User: What chemical problem does a binder face on this putative methylated DNA-protein cysteine methyltransferase from Pseudomonadota? I start from a 79-residue minibinder.

Target: MWGASALQSNNEADAKARVLLTVSQIPRGRVSSFGRIAEAAGFPRKARWVGRILSQLPSDTEIPWHRVLGHSGHITCPRKDLAQSRLESEGVEVQQFKVSMKRHAWPD

Starting binder: MNRLLELVEELAAKFGIIEVEDEEEFEKLIERASREILRRLGIPESEYSQVWEIAYIVLFYGAIEALGPEYLEFLKRFQ

Predicted structure:
């Protein structure tokens, strides 16, 4: 039988997996925010934790971290030039590292 | 020591920015801190967005190491 410590370790790994799964669901050409991802993954008010998870992904990741922005649509991830370039290639309008969340946020 | 980064930490403590969970309030406090940094360091308004981005990234991620290399030349001005 698994003890409380083992359940706690599984919960942390499961929590990160839920965040990454939620991020992976953002369609090409749409964006979300760290706070909305945190809430959808079951962790309301954990926006900064989501940000840290995404910032620590390996450089060759398939996770679309570039589609997750600040609350007001700011692109502030460590590789913001790359994020802007990818969003533009997906048809997202970006002006001075900012995206209209009204126009591009997912889900509607 | 970097004077801009020291002010980010000072003003974050003064305004309790790290403790704020509401994302809209967090961003408003970053704006307030950034305006004060501009005033204290004599930074022109045209460079406001760089100050805001530095403050946001450092405080959002909780680490100076989260800053990308594009901010290094700007930060050198305040060493």
């Amino acid at each position: 039988m698994w003890g409380a410590s083992a359940l706690q370790s599984n919960n942390e790994a499961d929590a990160k997996a839920r965040v990454l799964l939620t991020v992976s669901q953002i369609p090409r050409g749409r964006v979300s925010s760290f706070g909305r991802i945190a809430e959808a993954a079951g962790f309301p008010r954990k926006a900064r934790w989501v940000g840290r998870i995404l910032s620590q992904l390996p450089s060759d990741t398939e996770i679309p971290w570039h589609r997750v922005l600040g609350h007001s649509g700011h692109i502030t991830c460590p590789r913001k030039d790359l994020a802007q370039s990818r969003l533009e290639s997906e048809g997202v309008e970006v002006q001075q590292f900012k995206v209209s969340m009204k126009r591009h946020a997912w889900p509607d | 020591m970097n004077r801009l980064l020291e002010l980010v930490e000072e003003l974050a403590a003064k305004f309790g920015i790290i403790e704020v969970e509401d994302e809209e309030e967090f961003e408003k406090l970053i704006e307030r801190a950034s305006r004060e940094i501009l005033r204290r360091l004599g930074i022109p308004e045209s460079e406001y967005s760089q100050v805001w981005e530095i403050a946001y990234i450092v405080l959002f991620y909780g680490a100076i190491e989260a800053l990308g290399p594009e901010y290094l030349e700007f930060l050198k001005r305040f060493q």

Expert: The site mixes arginines, lysines and histidines with nonpolar patches and exposed loop backbone. A binder must cover the greasy parts while replacing the water that polar groups lose on contact. All structures and binding effects here are computed, with none measured.

User: Relative to the starting binder, would E27Y with F60Y be expected to raise or lower binding?

Expert: Lower it sharply, most likely. Binder Glu27, in helix 2, hydrogen-bonds to target Ser72 and the backbone of His71 and Ser72. Binder Phe60, in helix 3, rests against target Phe34, Ala47, Arg48 and Gly51. The candidate cannot be placed reliably. Tyrosine may be too bulky at 27, or its hydroxyl unwelcome at 60.

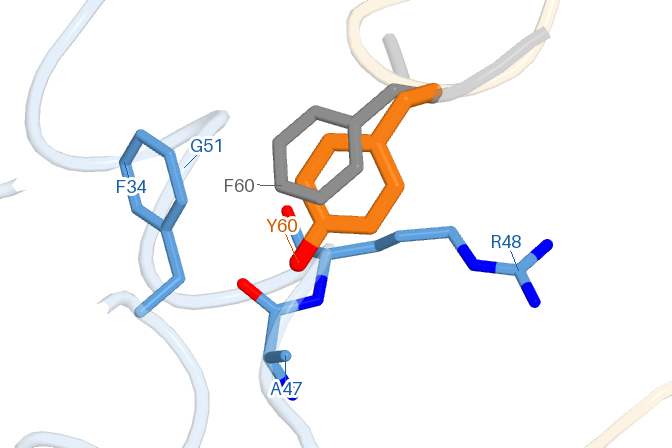
F60Y laid onto the earlier pose near target Phe34, Ala47, Arg48 and Gly51, with the old side chain gray, the new orange and target residues blue. Throughout, dashed lines are the polar contacts of just the one model drawn; some don't hold up in repeat predictions, and the text doesn't count them.

User: Is predicted binding stronger or weaker with Y56R and F60L?

Expert: Much weaker, with no dependable pose. Binder Tyr56, in helix 3, lies against target Thr76. Arginine brings positive charge toward an already basic surface, while leucine lacks the broad face of binder Phe60. Either could be responsible.

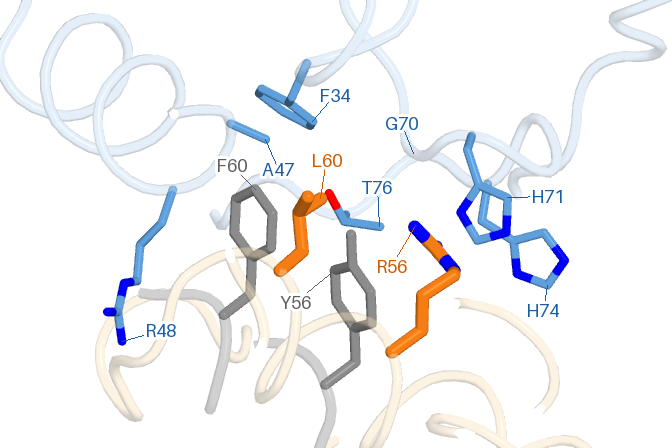
F60L and Y56R near target Phe34, Ala47, Arg48, His74 and Thr76.

User: Statement: V20W with Y56Q would impair recognition. True?

Expert: True, and severely, the prediction says. Binder Val20, in a loop, hydrogen-bonds through its backbone to target Arg48. Tryptophan could keep that bond in principle but may crowd the loop, and glutamine removes the ring covering target Thr76. No convincing pose emerges.

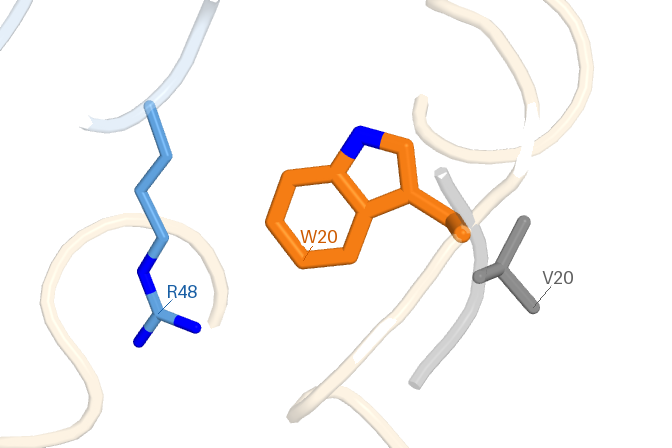
V20W beside target Arg48.

User: E53Q with Y71D: good idea or bad idea for binding?

Expert: Good idea; predicted affinity rises. Both positions face target Lys80. In binder helix 3, the Glu53 salt bridge becomes a Gln53 hydrogen bond, while in helix 4 the Tyr71 hydrogen bond becomes an Asp71 salt bridge. The lysine keeps one charged and one neutral partner, perhaps better arranged. This candidate becomes the current lead.

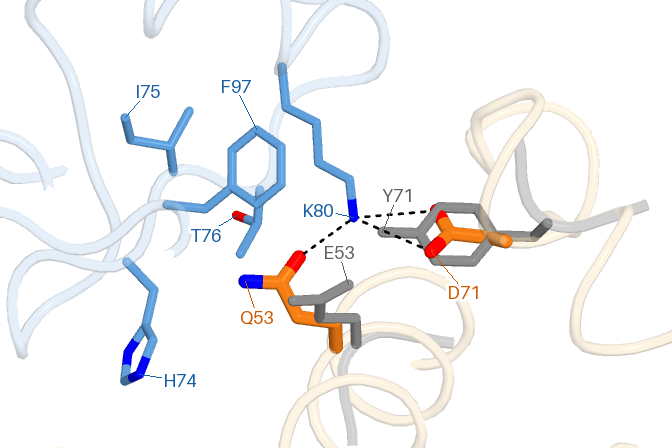
E53Q and Y71D near target His74, Thr76, Lys80 and Phe97.

User: Do D22E, E23N, S49T and I64P together favour binding or disfavour it?

Expert: They favour it, as modelled. Binder loop residue Asp22 has no lasting contact, but the longer Glu22 reaches target Gly70 and His71 and hydrogen-bonds to the His71 backbone. Binder Asn23 only brushes His71, giving up Glu23's contacts with target Gly35 and Ala47. Binder Thr49 grazes target Gln96, and position 64 stays out of contact.

Elsewhere, binder Glu21 trades its salt bridge with target Arg45 for a bond to the Ala47 backbone. Binder Gln53 gains target Phe97, and binder Glu24 eases away from target His71. The added reach at 22 plausibly helps, though no mutation is isolated. All four enter the current lead.

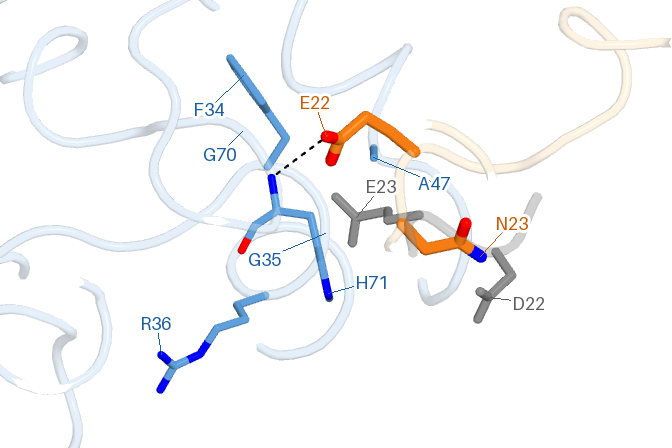
E23N and D22E near target Gly35, Ala47, Gly70 and His71.

User: Would E22D with Q53N be expected to raise or lower binding?

Expert: Lower it greatly, most likely, and the pose becomes uncertain. Each mutation keeps the functional group but removes a methylene. Binder Asp22 may fall short of target His71, as it does in the starting design, and binder Asn53 may miss target Lys80 and Phe97.

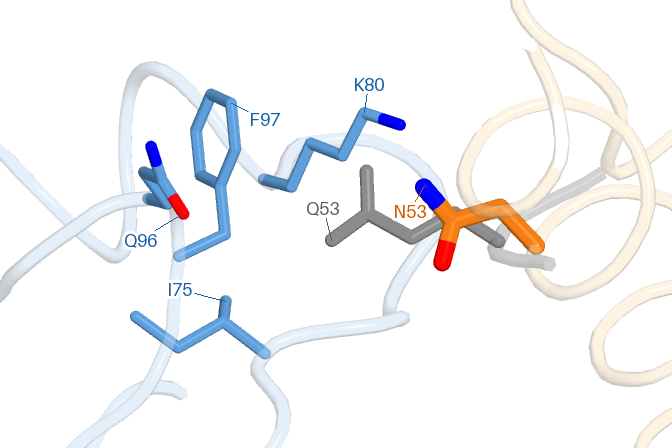
Q53N near target Lys80, Gln96 and Phe97.

User: Pick the word for predicted binding with E21I and F26L: stronger or weaker?

Expert: Weaker, by a wide margin. Binder Glu21 lies along target Arg45 and bonds to the Ala47 backbone, which an isoleucine side chain cannot do. Binder Phe26 only skims target Arg48, though it might support the binder's own fold. The candidate finds no trustworthy placement.

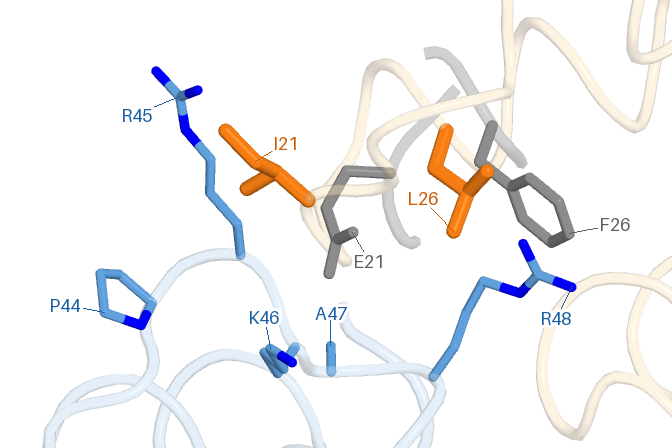
E21I and F26L near target Arg45, Ala47 and Arg48.

User: Statement: E24K with E27A would impair recognition. True?

Expert: True; the predicted loss is large. Binder position 24 grazes target His71 as either glutamate or lysine. Binder Ala27 loses all of Glu27's hydrogen bonds to target His71 and Ser72, and binder Gln53 slips off target Phe97. The missing bonds are the likeliest cause, though added positive charge may contribute.

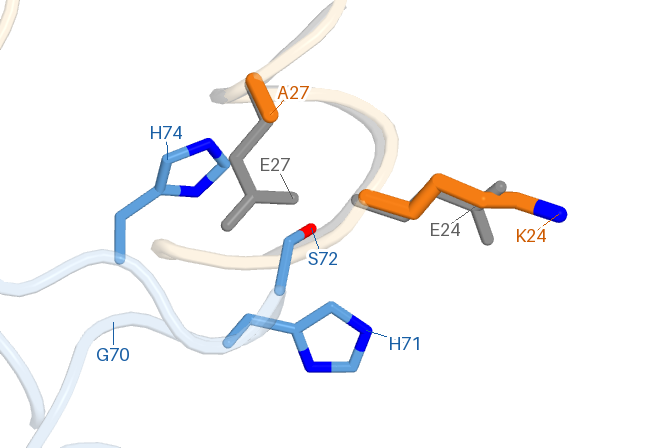
E27A and E24K near target His71, Ser72 and His74.

User: E27D with F60Y: good idea or bad?

Expert: Bad idea; computed binding plunges, leaving no reliable pose. Binder Asp27 keeps the charge but may not reach target His71 and Ser72. Binder Tyr60 again brings a hydroxyl toward the patch around target Phe34, where it may lack a partner.

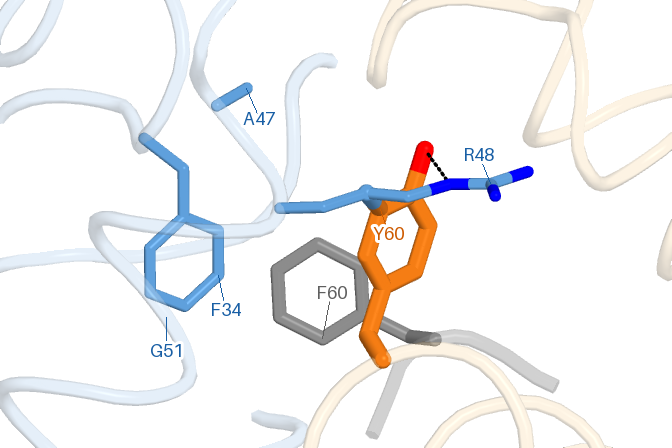
F60Y near target Phe34, Ala47, Arg48 and Gly51.

User: Does E21Q with Y61F favour binding or disfavour it?

Expert: It disfavours it in the prediction, though without a collapse. Binder Gln21 stays against target Arg45 but loses the bond to the Ala47 backbone. In helix 3, binder Phe61 keeps Tyr61's contacts with target Gly51, Ser55, Cys77 and Pro78. Binder Glu27 also loses its close fit against target His71. The changed contacts point toward position 21, without clearing the loss of the hydroxyl.

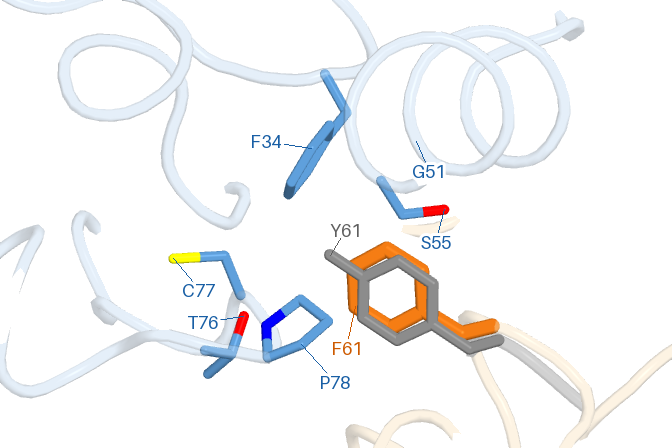
Y61F near target Gly51, Ser55, Cys77 and Pro78.

User: Would N23L, E24V, F60I and E70L together be expected to raise or lower binding?

Expert: Lower it drastically, most likely. Binder Asn23 and Glu24 merely brush target His71, and Leu70 removes an acid near target Asp81. Branched isoleucine probably cannot reproduce binder Phe60's flat contact surface. With four mutations and no settled pose, the cause stays open.

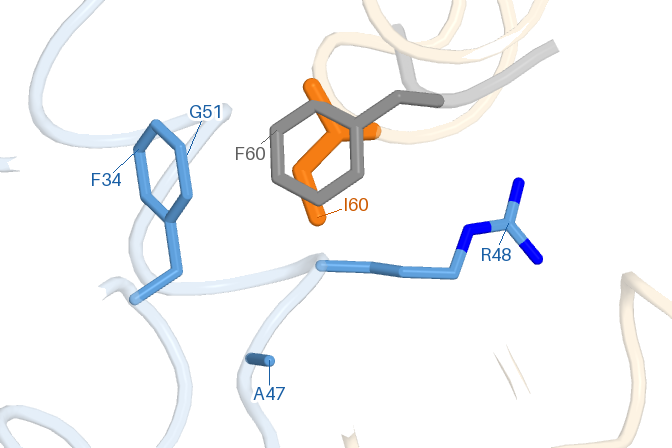
F60I near target Phe34, Ala47, Arg48 and Gly51.

User: Stronger or weaker predicted binding with E22R and F26M?

Expert: Far weaker, and the placement is unreliable. Binder Glu22 accepts a hydrogen bond from the backbone of target His71, a job arginine's donor-rich side chain cannot take over. Methionine also removes binder Phe26's ring, whose slight contact with target Arg48 explains little.

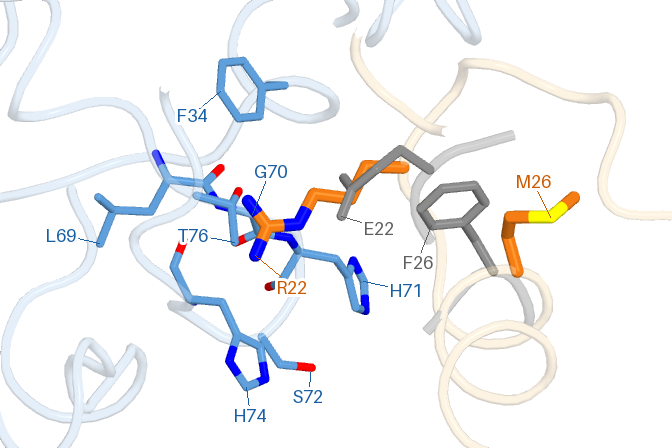
E22R and F26M laid onto the earlier pose near target Gly70, His71 and Ser72.

User: Statement: N23D with E27Q would impair recognition. True?

Expert: True, heavily so in the model. Binder position 23 still just grazes target His71. Binder Gln27 touches target Ser72, but the hydrogen bonds to it and to His71 are gone. Since glutamine matches glutamate in length, this suggests the loop wants the carboxylate itself.

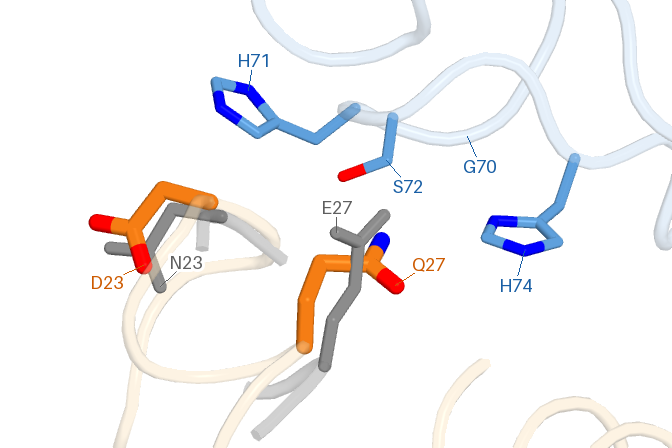
E27Q and N23D near target His71, Ser72 and His74.

User: I18G with N23E: good idea or bad?

Expert: Bad idea; predicted binding drops steeply. Binder Gly18 makes a backbone bond to target Arg48, which Ile18 only brushes, and binder Glu23 bonds to the backbone of target Gly35 and His71. Binder Glu24 and Gln53 gain contact with target His71 and His74, respectively.

However, binder Glu21 loses its bond to target Ala47, and binder Glu22 loses target Gly70 and its His71 bond. Neighbouring glutamates may compete, or glycine may loosen the loop. New contacts need not mean a better design.

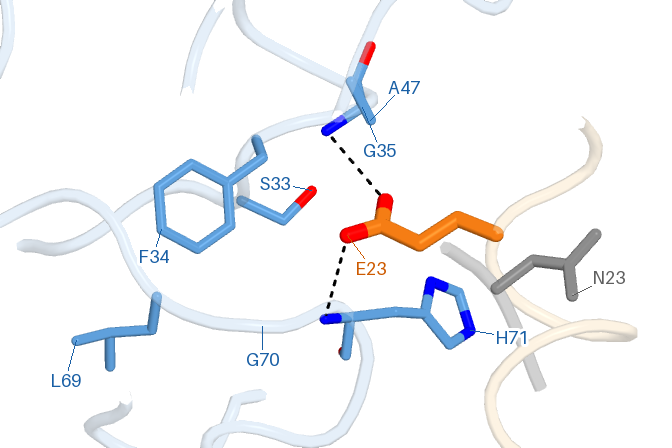
N23E near target Gly35, Ala47, Gly70 and His71.

User: Does F60E with Y61K favour binding or disfavour it?

Expert: It strongly disfavours it, as computed. These adjacent binder rings cover a target surface running from Phe34 past Gly51 to Pro78. Charged replacements would be costly to bury there, which may be why no credible pose remains.

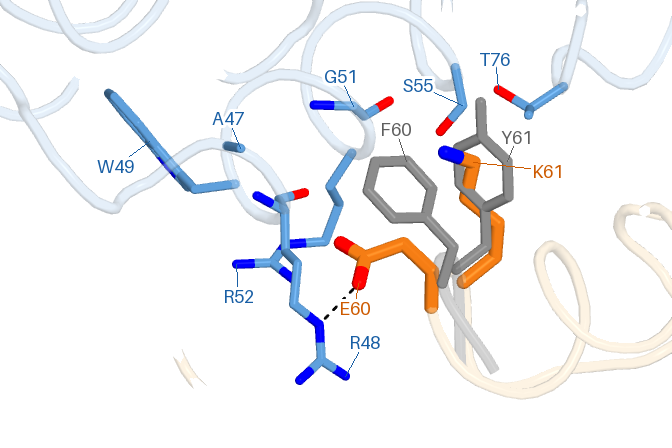
Y61K and F60E near target Arg48, Gly51, Arg52 and Ser55.

User: Would A66I with E70S be expected to raise or lower binding?

Expert: Raise it, most likely. Binder loop residue Ala66 hardly reaches target Pro78, whereas isoleucine nestles against it. In helix 4, binder Glu70 sits near the like-charged target Asp81; neutral Ser70 just brushes Asp81 and Lys80. Better nonpolar contact and less repulsion could both help. Both mutations join the current lead.

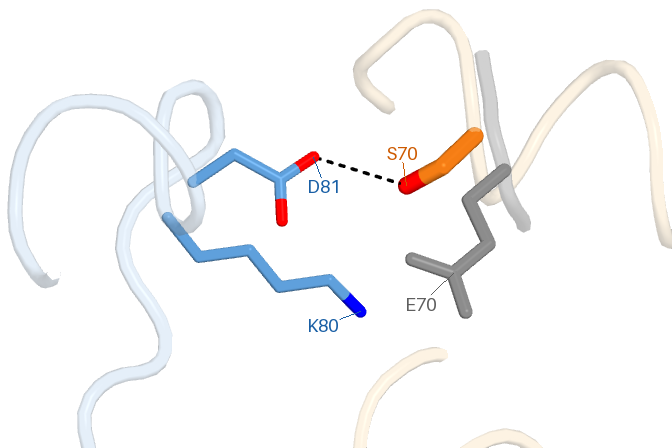
E70S near target Lys80 and Asp81.

User: Stronger or weaker predicted binding with N23D, E24D, E27D and W52K?

Expert: Much weaker, without a dependable pose. Binder positions 23 and 24 have little target contact to lose, but shortening Glu27 again threatens its bonds to target Ser72. Lysine also replaces binder Trp52, whose broad ring in helix 3 covers target His74 and Thr76. Their shares cannot be separated.

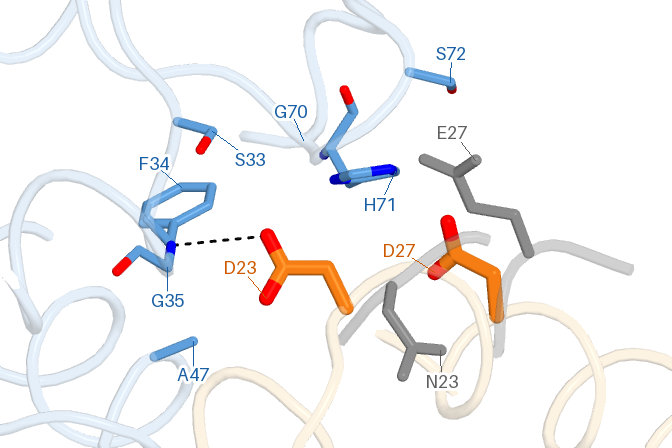
N23D and E27D near target Gly35, His71 and Ser72.

User: Statement: E27L with Y61N would impair recognition. True?

Expert: True, with a large predicted loss and no secure placement. Binder Leu27 has no side-chain acceptor for target Ser72, and binder Asn61 is probably too small to span target Gly51, Ser55, Cys77 and Pro78.

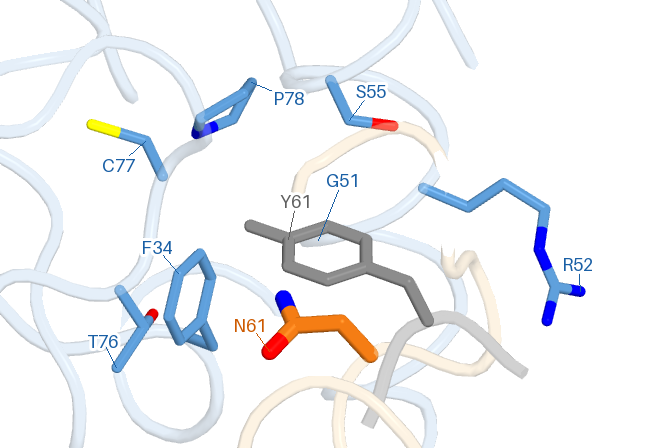
Y61N near target Gly51, Ser55, Cys77 and Pro78.

User: Which design comes out best overall?

Expert: The one carrying D22E, E23N, S49T, E53Q, I64P, A66I, E70S and Y71D. It is predicted to bind far better than the start, with a confidently modelled interface.

Final binder: MNRLLELVEELAAKFGIIEVEENEEFEKLIERASREILRRLGIPESEYTQVWQIAYIVLFYGAPEILGPSDLEFLKRFQ

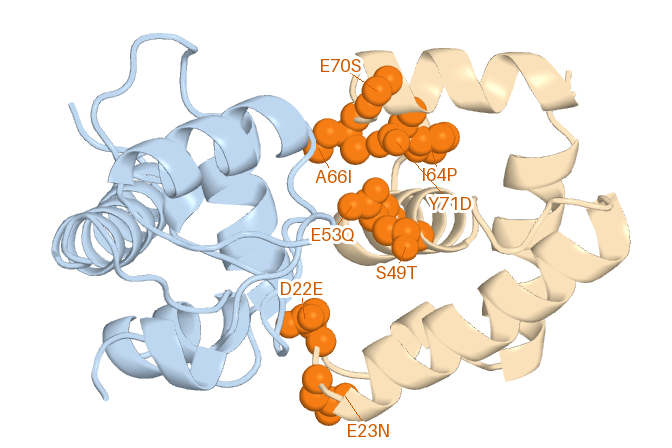
The final complex, with the target pale blue, the binder pale orange and side chains that differ from the start as orange spheres.

User: What does this target want from a binder?

Expert: The predictions favour an aromatic centre with well-placed polar groups around it, though mutations always come in groups, so individual roles are inferred. On the binder, Phe60 and Tyr61 cover the target surface from Phe34 to Pro78, with Ile66 adding contact at Pro78. Binder Trp52, Tyr56 and Ile57 surround target Thr76.

Full-length glutamates at binder positions 22 and 27 suit the target's His71 and Ser72 loop. Binder Glu21 lies against target Arg45, and the backbone at binder 18 and 20 holds target Arg48. Target Lys80 is best served by binder Gln53 and Asp71, with a small neutral residue at binder 70.

The predictions argue against shortening or neutralising those glutamates, replacing the central rings with smaller or charged groups, adding a hydroxyl at binder 60, bringing more positive charge to this basic site, or placing an acid beside target Asp81.